The starting design is an 88-residue minibinder with three helices, and it has no well-defined position on its target, a fungal-type protein kinase domain-containing protein from Aspergillaceae. All structures and outcomes here are predicted rather than measured, and real binding may differ.

The target sequence, which may be one domain of the protein: MATYTPSLRQNLSFLNTLQLVKPESLEDTVQPVWQGIVLEWFLGRDGYKWDFKASTVANNNMLNVTVIQVTALAQNPLQVQSTEWTERQILLVQCKRPSSDRDDTITSQFKDDLSQTLNSSERLFEAVAIGKKVRFYRFDGRAANNQNLVQLHQGTFDMDNPNGIVQVENMMNYVKANGWQWASS

The starting binder: SDLVERLESLAERMNELEAQIEEAEENGEDEEVIADLYNAKNEVYLEFVFALEQFEAEVGAEDADEESLADLERFRAALEAWQAKQDQ

Here is the predicted structure of the unmutated complex.
Amino acid sequence: MATYTPSLRQNLSFLNTLQLVKPESLEDTVQPVWQGIVLEWFLGRDGYKWDFKASTVANNNMLNVTVIQVTALAQNPLQVQSTEWTERQILLVQCKRPSSDRDDTITSQFKDDLSQTLNSSERLFEAVAIGKKVRFYRFDGRAANNQNLVQLHQGTFDMDNPNGIVQVENMMNYVKANGWQWASS
Amino acid sequence: SDLVERLESLAERMNELEAQIEEAEENGEDEEVIADLYNAKNEVYLEFVFALEQFEAEVGAEDADEESLADLERFRAALEAWQAKQDQ
Repeated sequence: MATYTPSLRQNLSFLNTLQLVKPESLEDTVQPVWQGIVLEWFLGRDGYKWDFKASTVANNNMLNVTVIQVTALAQNPLQVQSTEWTERQILLVQCKRPSSDRDDTITSQFKDDLSQTLNSSERLFEAVAIGKKVRFYRFDGRAANNQNLVQLHQGTFDMDNPNGIVQVENMMNYVKANGWQWASS
Repeated sequence: SDLVERLESLAERMNELEAQIEEAEENGEDEEVIADLYNAKNEVYLEFVFALEQFEAEVGAEDADEESLADLERFRAALEAWQAKQDQ
């Protein structure tokens, strides 16, 4: 069988890079982890592109955040000429340094930051990563502010254990399958 | 409808898995057993989210009757309840 399916558990580079994230680390150790994840699912040859940014100021003194922005070039980029591609941002990953803050504090902070970083798109999926932990959301810019983020899973995924890695794999599969449709709706 | 039956089955399975996890942790069962339960729960949760999105689209595409709106509210409330547990 020559079929290949994206996998973090079998991605040696991802596993090695993940181990470099320590409690005292900065966001610059977290961003490479998510760069590896994004590149595993959203291949350039399949019509995806990525932008990697460091945010120096977000909401108030929100420094030390890196952002990965994933864009699908078209629904079926190989079936139309590149001059007809209608690009859609489908996923935004916000990477932050490891934290000891409680989940409820982290949740409130993430909503405000995500709202400010999404000015250029009305609907996309979002991931907020703090160290080895991550939550996935669906953003709807057409909804009221208190209803524009819906968490897509129960709890927080912790990639420090294999169950958390499997949960991230499942969510990346979902985002890839649904990102274009959500962004275009 | 088929989606309502699927959502009800997934919600029952979620509640069953939550109870099994609680019992397994109280009994000190093997780490591998508990991990398998957590993985099963997250798969069911994701299937519930997908099915609920599809149901929301079906209800929004038609004139909603009172039964469909009540079902939608019921399933949204279940999802919110599961999410609230993890924020505590």

Each mutant is made from the best design so far, called the parent, and compared with it. All changes are in the binder.

N42->Q + V49->L, both in helix 2, ranks better than the starting design and becomes the parent. The binder now takes up a defined position, with Q42 hydrogen bonding to target N170 and lying against both N170 and M171, while L49 rests on target V150. Each change adds a carbon without altering the side chain's chemistry, so extra reach may be what helps, though neither can be credited alone.

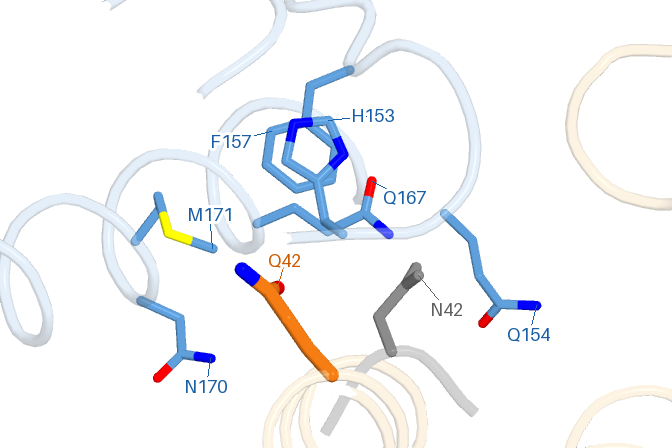
N42->Q, with the old side chain in gray, the new one in orange, and target residues including Q167, N170 and M171 in blue. Dashes in these pictures mark polar contacts in a single prediction; the description keeps to bonds found in a majority of the models.

Q42->Y + L49->M ranks far worse. The glutamine's contacts with target N170 and M171 and the leucine's with target V150 give way to an uncertain placement of the whole binder. A rigid aromatic ring may not fit where the slender amide sits, or flexible methionine may cover the valine less well than branched leucine.

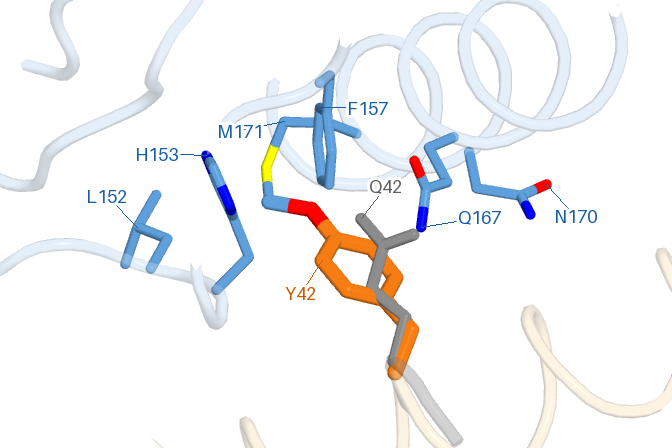
Q42->Y among target residues including F157, N170 and M171.

Q86->M, in the loop after helix 3, ranks worse. In the parent, Q86 lies against target Q154 and G155; with methionine, the binder cannot be placed reliably. An amide may suit this polar stretch of target loop better than a hydrophobic side chain, although Q86 shows no hydrogen bond there.

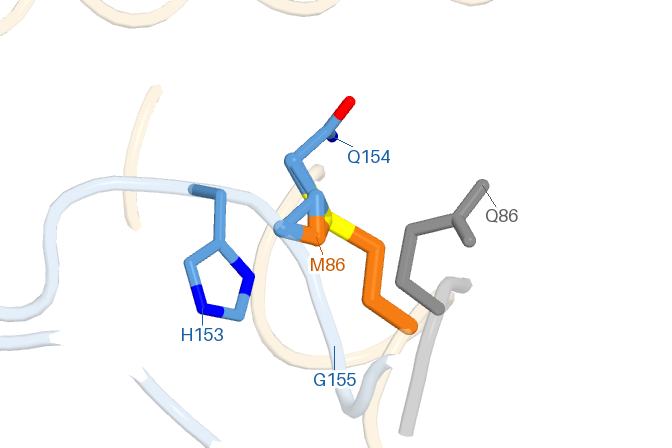
Q86->M beside target H153, Q154 and G155.

With E43->R + L49->Q, both in helix 2, the design ranks far worse. The parent's E43 only grazes target N170, whereas L49 makes a hydrophobic contact with target V150, and the mutant has no settled position. Putting a polar amide against valine is a plausible cost, but the charge reversal at position 43 could also matter.

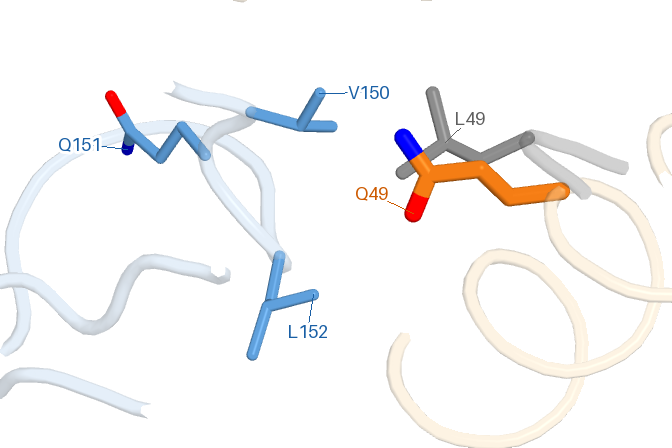
L49->Q with target V150, Q151 and L152.

K41->Q, in helix 2, ranks far better and is carried forward. Lysine and glutamine alike only brush target Q154, and the contacts that differ lie elsewhere. Binder Y45 gains a hydrogen bond to the backbone of target Q151. Binder W82 trades its backbone hydrogen bond to target Q154 for packing against that residue and a backbone-to-backbone hydrogen bond with target G155. Meanwhile, binder F50 leaves target R138 and binder Q86 leaves target Q154. A shorter, neutral side chain may let the target loop settle more favorably against the binder, though the contact at position 41 does not itself explain the gain.

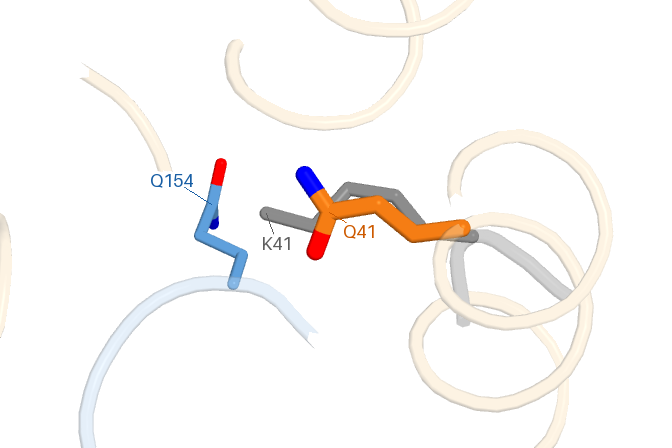
K41->Q next to target Q154.

The helix 2 pair Y38->Q + Q41->E ranks far worse. Y38 lies against target N163 and Q167, which glutamine scarcely reaches, while position 41 stays at the fringe of target Q154. The newly gained Y45 and W82 contacts disappear, and binder W82 and Q86 return to their earlier contacts with target Q154. Either the loss of the broad ring or the added negative charge could drive this reversal.

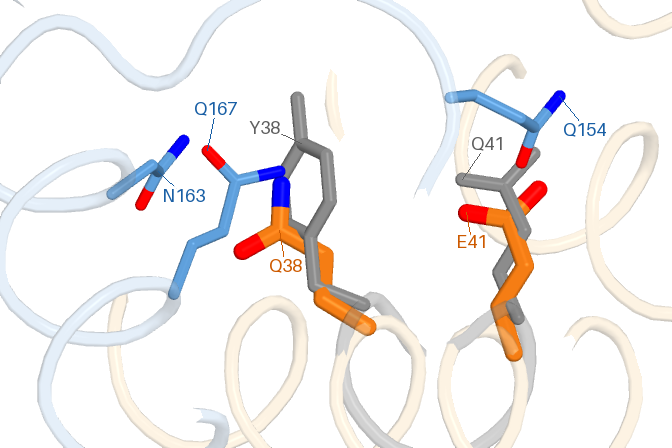
Y38->Q + Q41->E with target Q154, N163 and Q167.

L46->Y ranks far worse than the parent. L46, in helix 2, sits against target L152 and Y174, a hydrophobic patch where a loop meets a helix. With tyrosine, the binder has no dependable placement, which suggests that the patch accommodates leucine but not a larger ring with a polar tip.

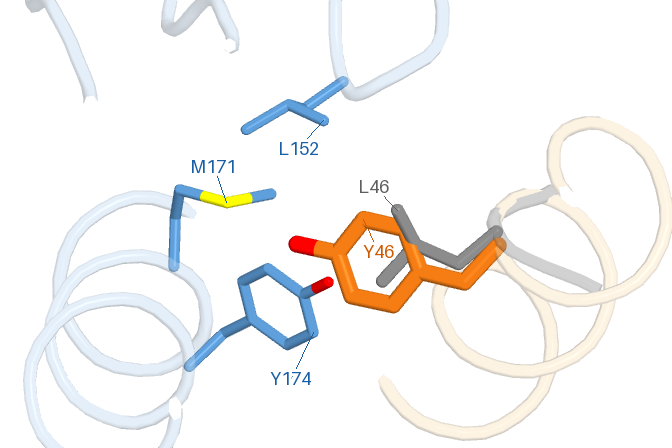
L46->Y laid onto the parent's pose, with target L152, M171 and Y174.

The mutant M14->F + Y45->R ranks far worse. In the parent, M14 of helix 1 makes only light contact with target Q154, while Y45 of helix 2 runs along target L152, H153 and Q154 and hydrogen bonds to the Q151 backbone. The mutant's position is unresolved. Replacing so well connected a ring with a flexible, charged side chain seems the likelier cause, but added bulk at position 14 cannot be excluded.

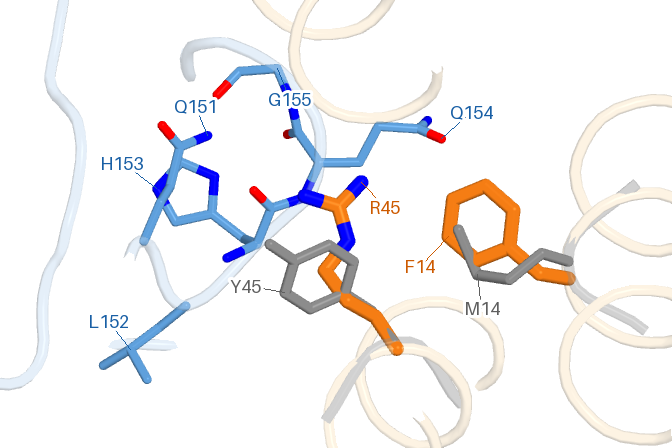
M14->F + Y45->R laid onto the parent's pose, with target residues Q151 through G155.

K85->N + Q86->Y, in the binder's C-terminal loop, ranks far worse. Asparagine loses the lysine's contact with target Q154. Position 86, which has no consistent contact in this parent, now reaches target Q154 and G155 and hydrogen bonds to target Q167, and the binder's W82 backbone again bonds to target Q154. However, binder E18 and Y45 lose their hydrogen bonds to target Q154 and Q151, respectively, and binder Y38 leaves target Q167. The new contacts appear to come at the expense of more useful ones.

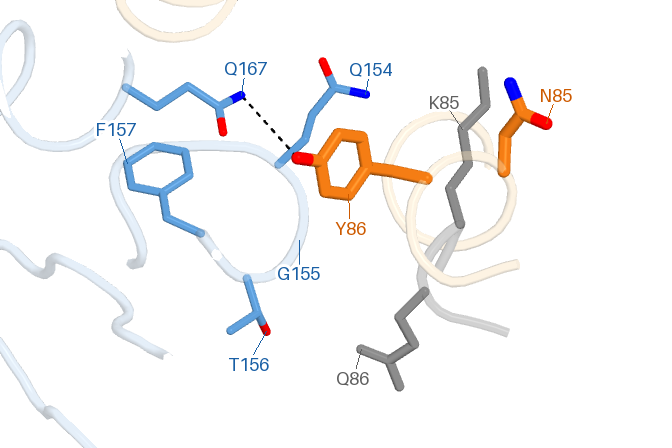
K85->N + Q86->Y, with the parent laid onto the mutant's pose, near target Q154, G155 and Q167.

Combining Q41->H + Q42->F gives a design that ranks far worse. The parent's Q41 skims target Q154 and its Q42 rests on target M171, whereas the mutant finds no clear position. Both aromatic replacements of Q42 thus accompany a large drop, which hints that a ring fits poorly there, although each comes with a second change.

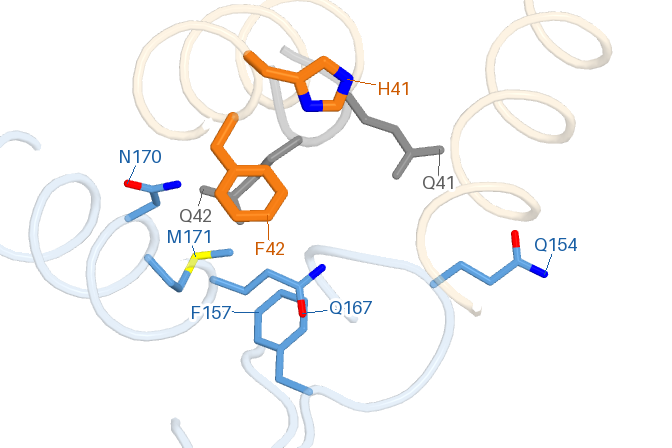
Q41->H + Q42->F with target residues including Q154, N170 and M171.

E18->D + N39->Y ranks better, and both changes pass into the new parent. In helix 1, the shorter aspartate keeps the hydrogen bond to target Q154. In helix 2, tyrosine lies against target N170 as asparagine does, but offers a broader surface. Nearby, binder Q42 gains hydrogen bonds to the backbone of target N170 and M171. The pair may seat helix 2 more snugly on the target helix, but their separate contributions are unknown.

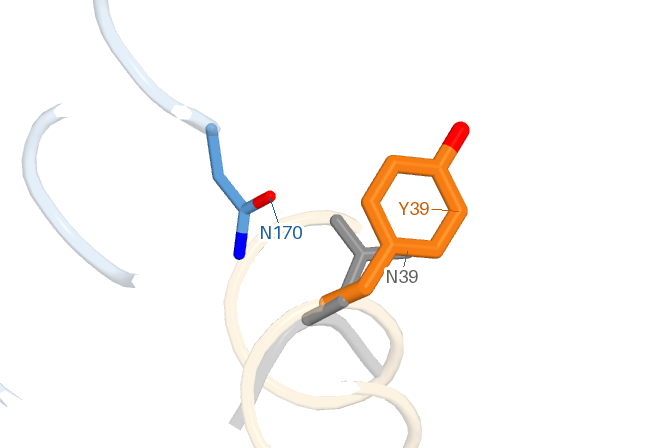
N39->Y beside target N170.

G60->A + K85->Y ranks about the same as the parent and is not kept. Position 60, in helix 2, has no lasting contact with the target as either glycine or alanine. Tyrosine at loop position 85 leans on target Q154 just as lysine does, so the contacts are essentially unchanged.

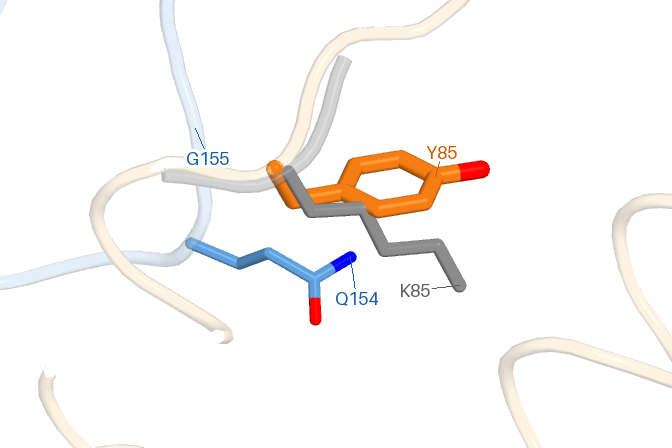
K85->Y from the double mutant, with target Q154 and G155.

W82->Y, in helix 3, leaves the ranking about level, and the parent retains tryptophan. Either ring lies against target Q154, and the hydrogen bond with target G155 persists. That bond joins the two backbones, which may be why a smaller aromatic side chain serves about as well.

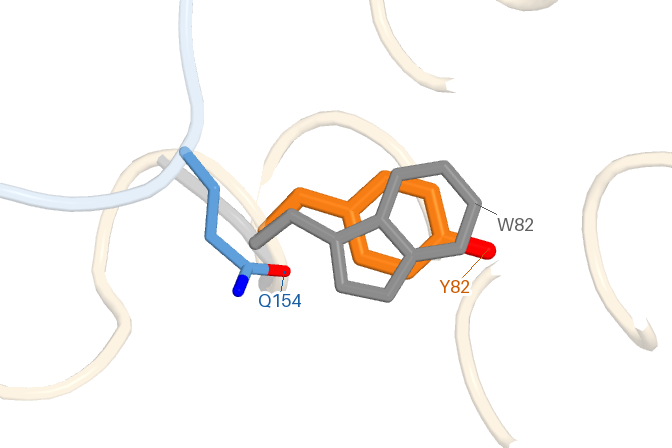
W82->Y next to target Q154.

On its own, K85->Y ranks roughly even with the parent, so lysine stays. Both side chains contact target Q154, suggesting that the position does not need a positive charge. The result also implies that G60->A has little effect in the earlier pair.

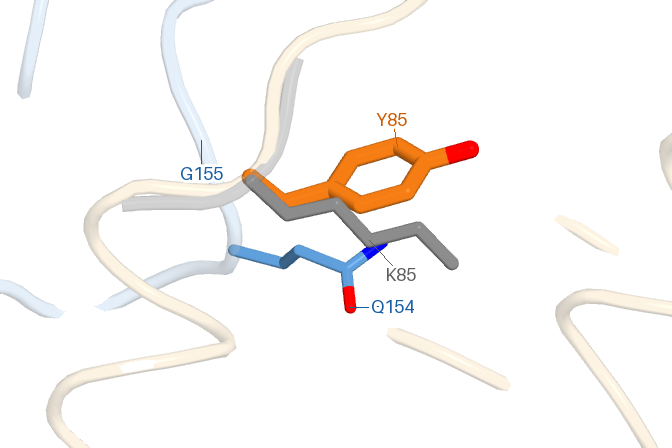
K85->Y as a single change, with target Q154 and G155.

Y39->F + Q88->N ranks far worse. Y39 lies against target N170 in the parent, the terminal Q88 has no consistent partner, and the mutant can no longer be placed with confidence. The tyrosine hydroxyl may suit the polar surroundings, but it shows no hydrogen bond to the target, and the contacts do not explain so large a drop.

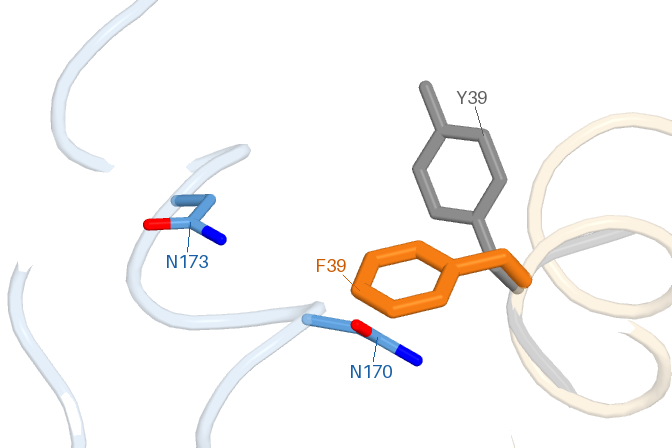
Y39->F laid onto the parent's pose, with target N170 and N173.

With D18->P + A35->L, the mutant ranks far worse. The parent's D18 hydrogen bonds to target Q154 and its A35 sits against target V166; after the changes, the binder's location is uncertain. Proline removes the bonding group and tends to disrupt a helix, while leucine may be too large for the alanine's place in helix 2. Either could account for the result.

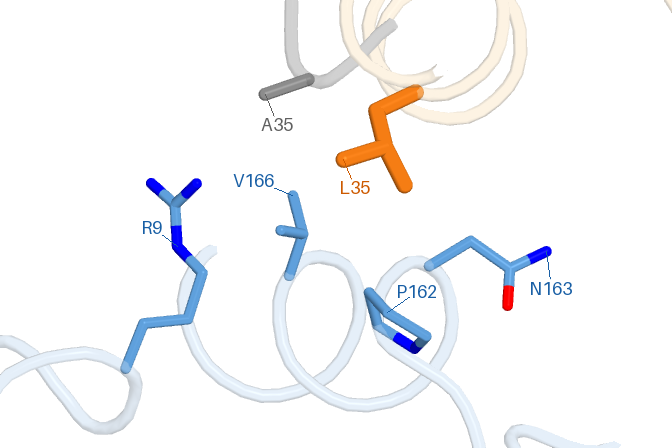
A35->L with target R9, P162, N163 and V166.

E31->K + L49->G, both in helix 2, ranks far worse. E31 has no regular target partner, but L49 covers target V150, and the mutant loses its defined position. Glycine removes that hydrophobic side chain and also favors a helix less, making it the more plausible cause, though the charge reversal is not tested separately.

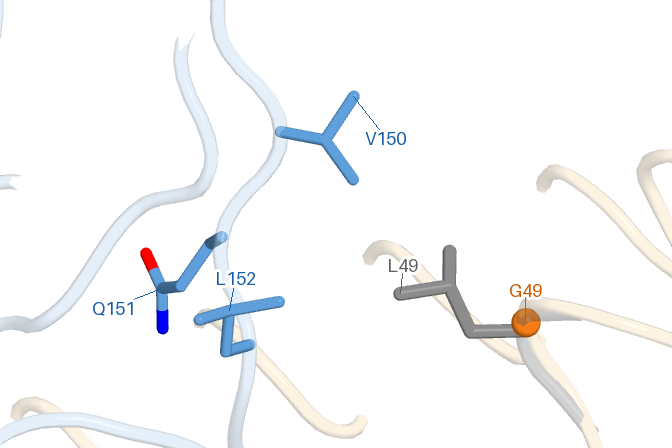
L49->G laid onto the parent's pose, with target V150, Q151 and L152.

The single change A35->W ranks far worse. Where alanine meets target V166, tryptophan lies against target N163 and Q167, and the binder shifts. Binder E31 and Y39 gain hydrogen bonds to target N163, and Y39 reaches target V166. In exchange, helix 1 gives up the M14 contact and D18 hydrogen bond with target Q154, along with the E25 hydrogen bond to target N163. The bulky ring seems to lever the binder out of place, consistent with the drop for the pair containing A35->L.

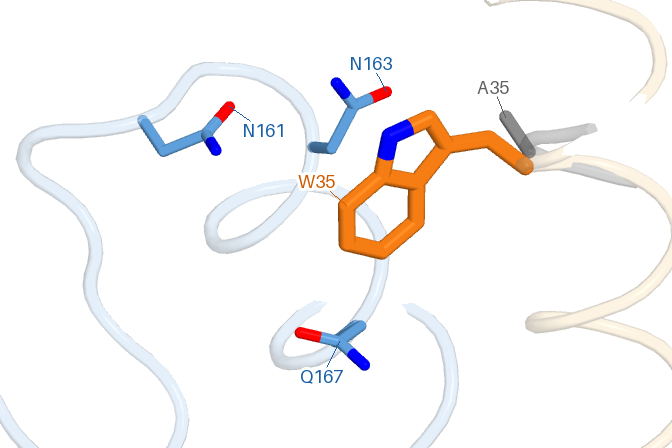
A35->W, with the parent laid onto the mutant's pose, near target N161, N163 and Q167.

The best design overall carries E18->D + N39->Y + K41->Q + N42->Q + V49->L. It ranks far better than the starting design, and its interface is predicted with confidence.

Its sequence: SDLVERLESLAERMNELDAQIEEAEENGEDEEVIADLYYAQQEVYLEFLFALEQFEAEVGAEDADEESLADLERFRAALEAWQAKQDQ

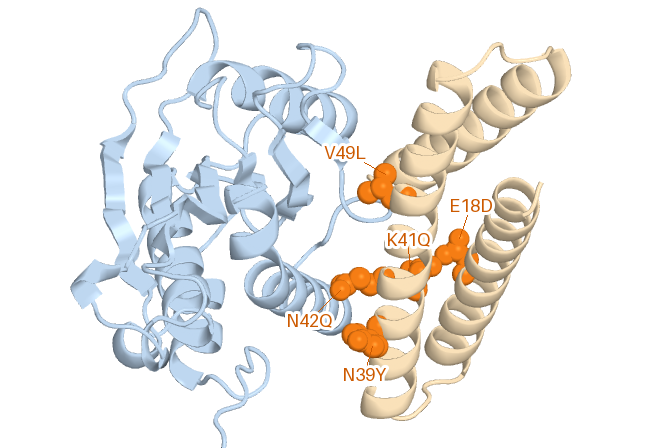
The whole final complex, with the target in pale blue, the binder in pale orange and the side chains that differ from the start as orange spheres.

The predictions favor a binder whose helix 2 spans two neighboring parts of the target, the helix from N163 to Y174 and the strand and loop from V150 to G155. Facing the target helix, they favor a small residue at binder position 35 against V166, tyrosine at 38 against N163 and Q167, tyrosine at 39 against N170, and glutamine at 42 to reach the backbone of N170 and M171. Along the strand and loop, binder Y45 supplies both a broad ring and a hydrogen bond to the target Q151 backbone. Binder L46 meets target L152 and Y174, binder L49 covers target V150, and binder E53, never varied, forms a salt bridge with target R138. Among these preferences, only those at 35 and 46 rest on single changes.

Target Q154 is the other focus, surrounded by binder M14, D18, Y45, W82 and K85. Either acidic residue at position 18 can hydrogen bond to it, and tyrosine is tolerated at 82 or 85. At nearby position 41, neutral glutamine is strongly favored over lysine despite making little direct contact.

The predictions disfavor a bulky residue at 35, tyrosine at 46 and methionine at 86. With less certainty, because the changes come in pairs, they also disfavor aromatic rings at 42, replacements for leucine at 49, proline at 18, and loss of the tyrosines at 38, 39 and 45. Overall, they favor modest adjustments of length and charge that preserve the hydrogen bonds to the target backbone over new contacts that displace existing ones.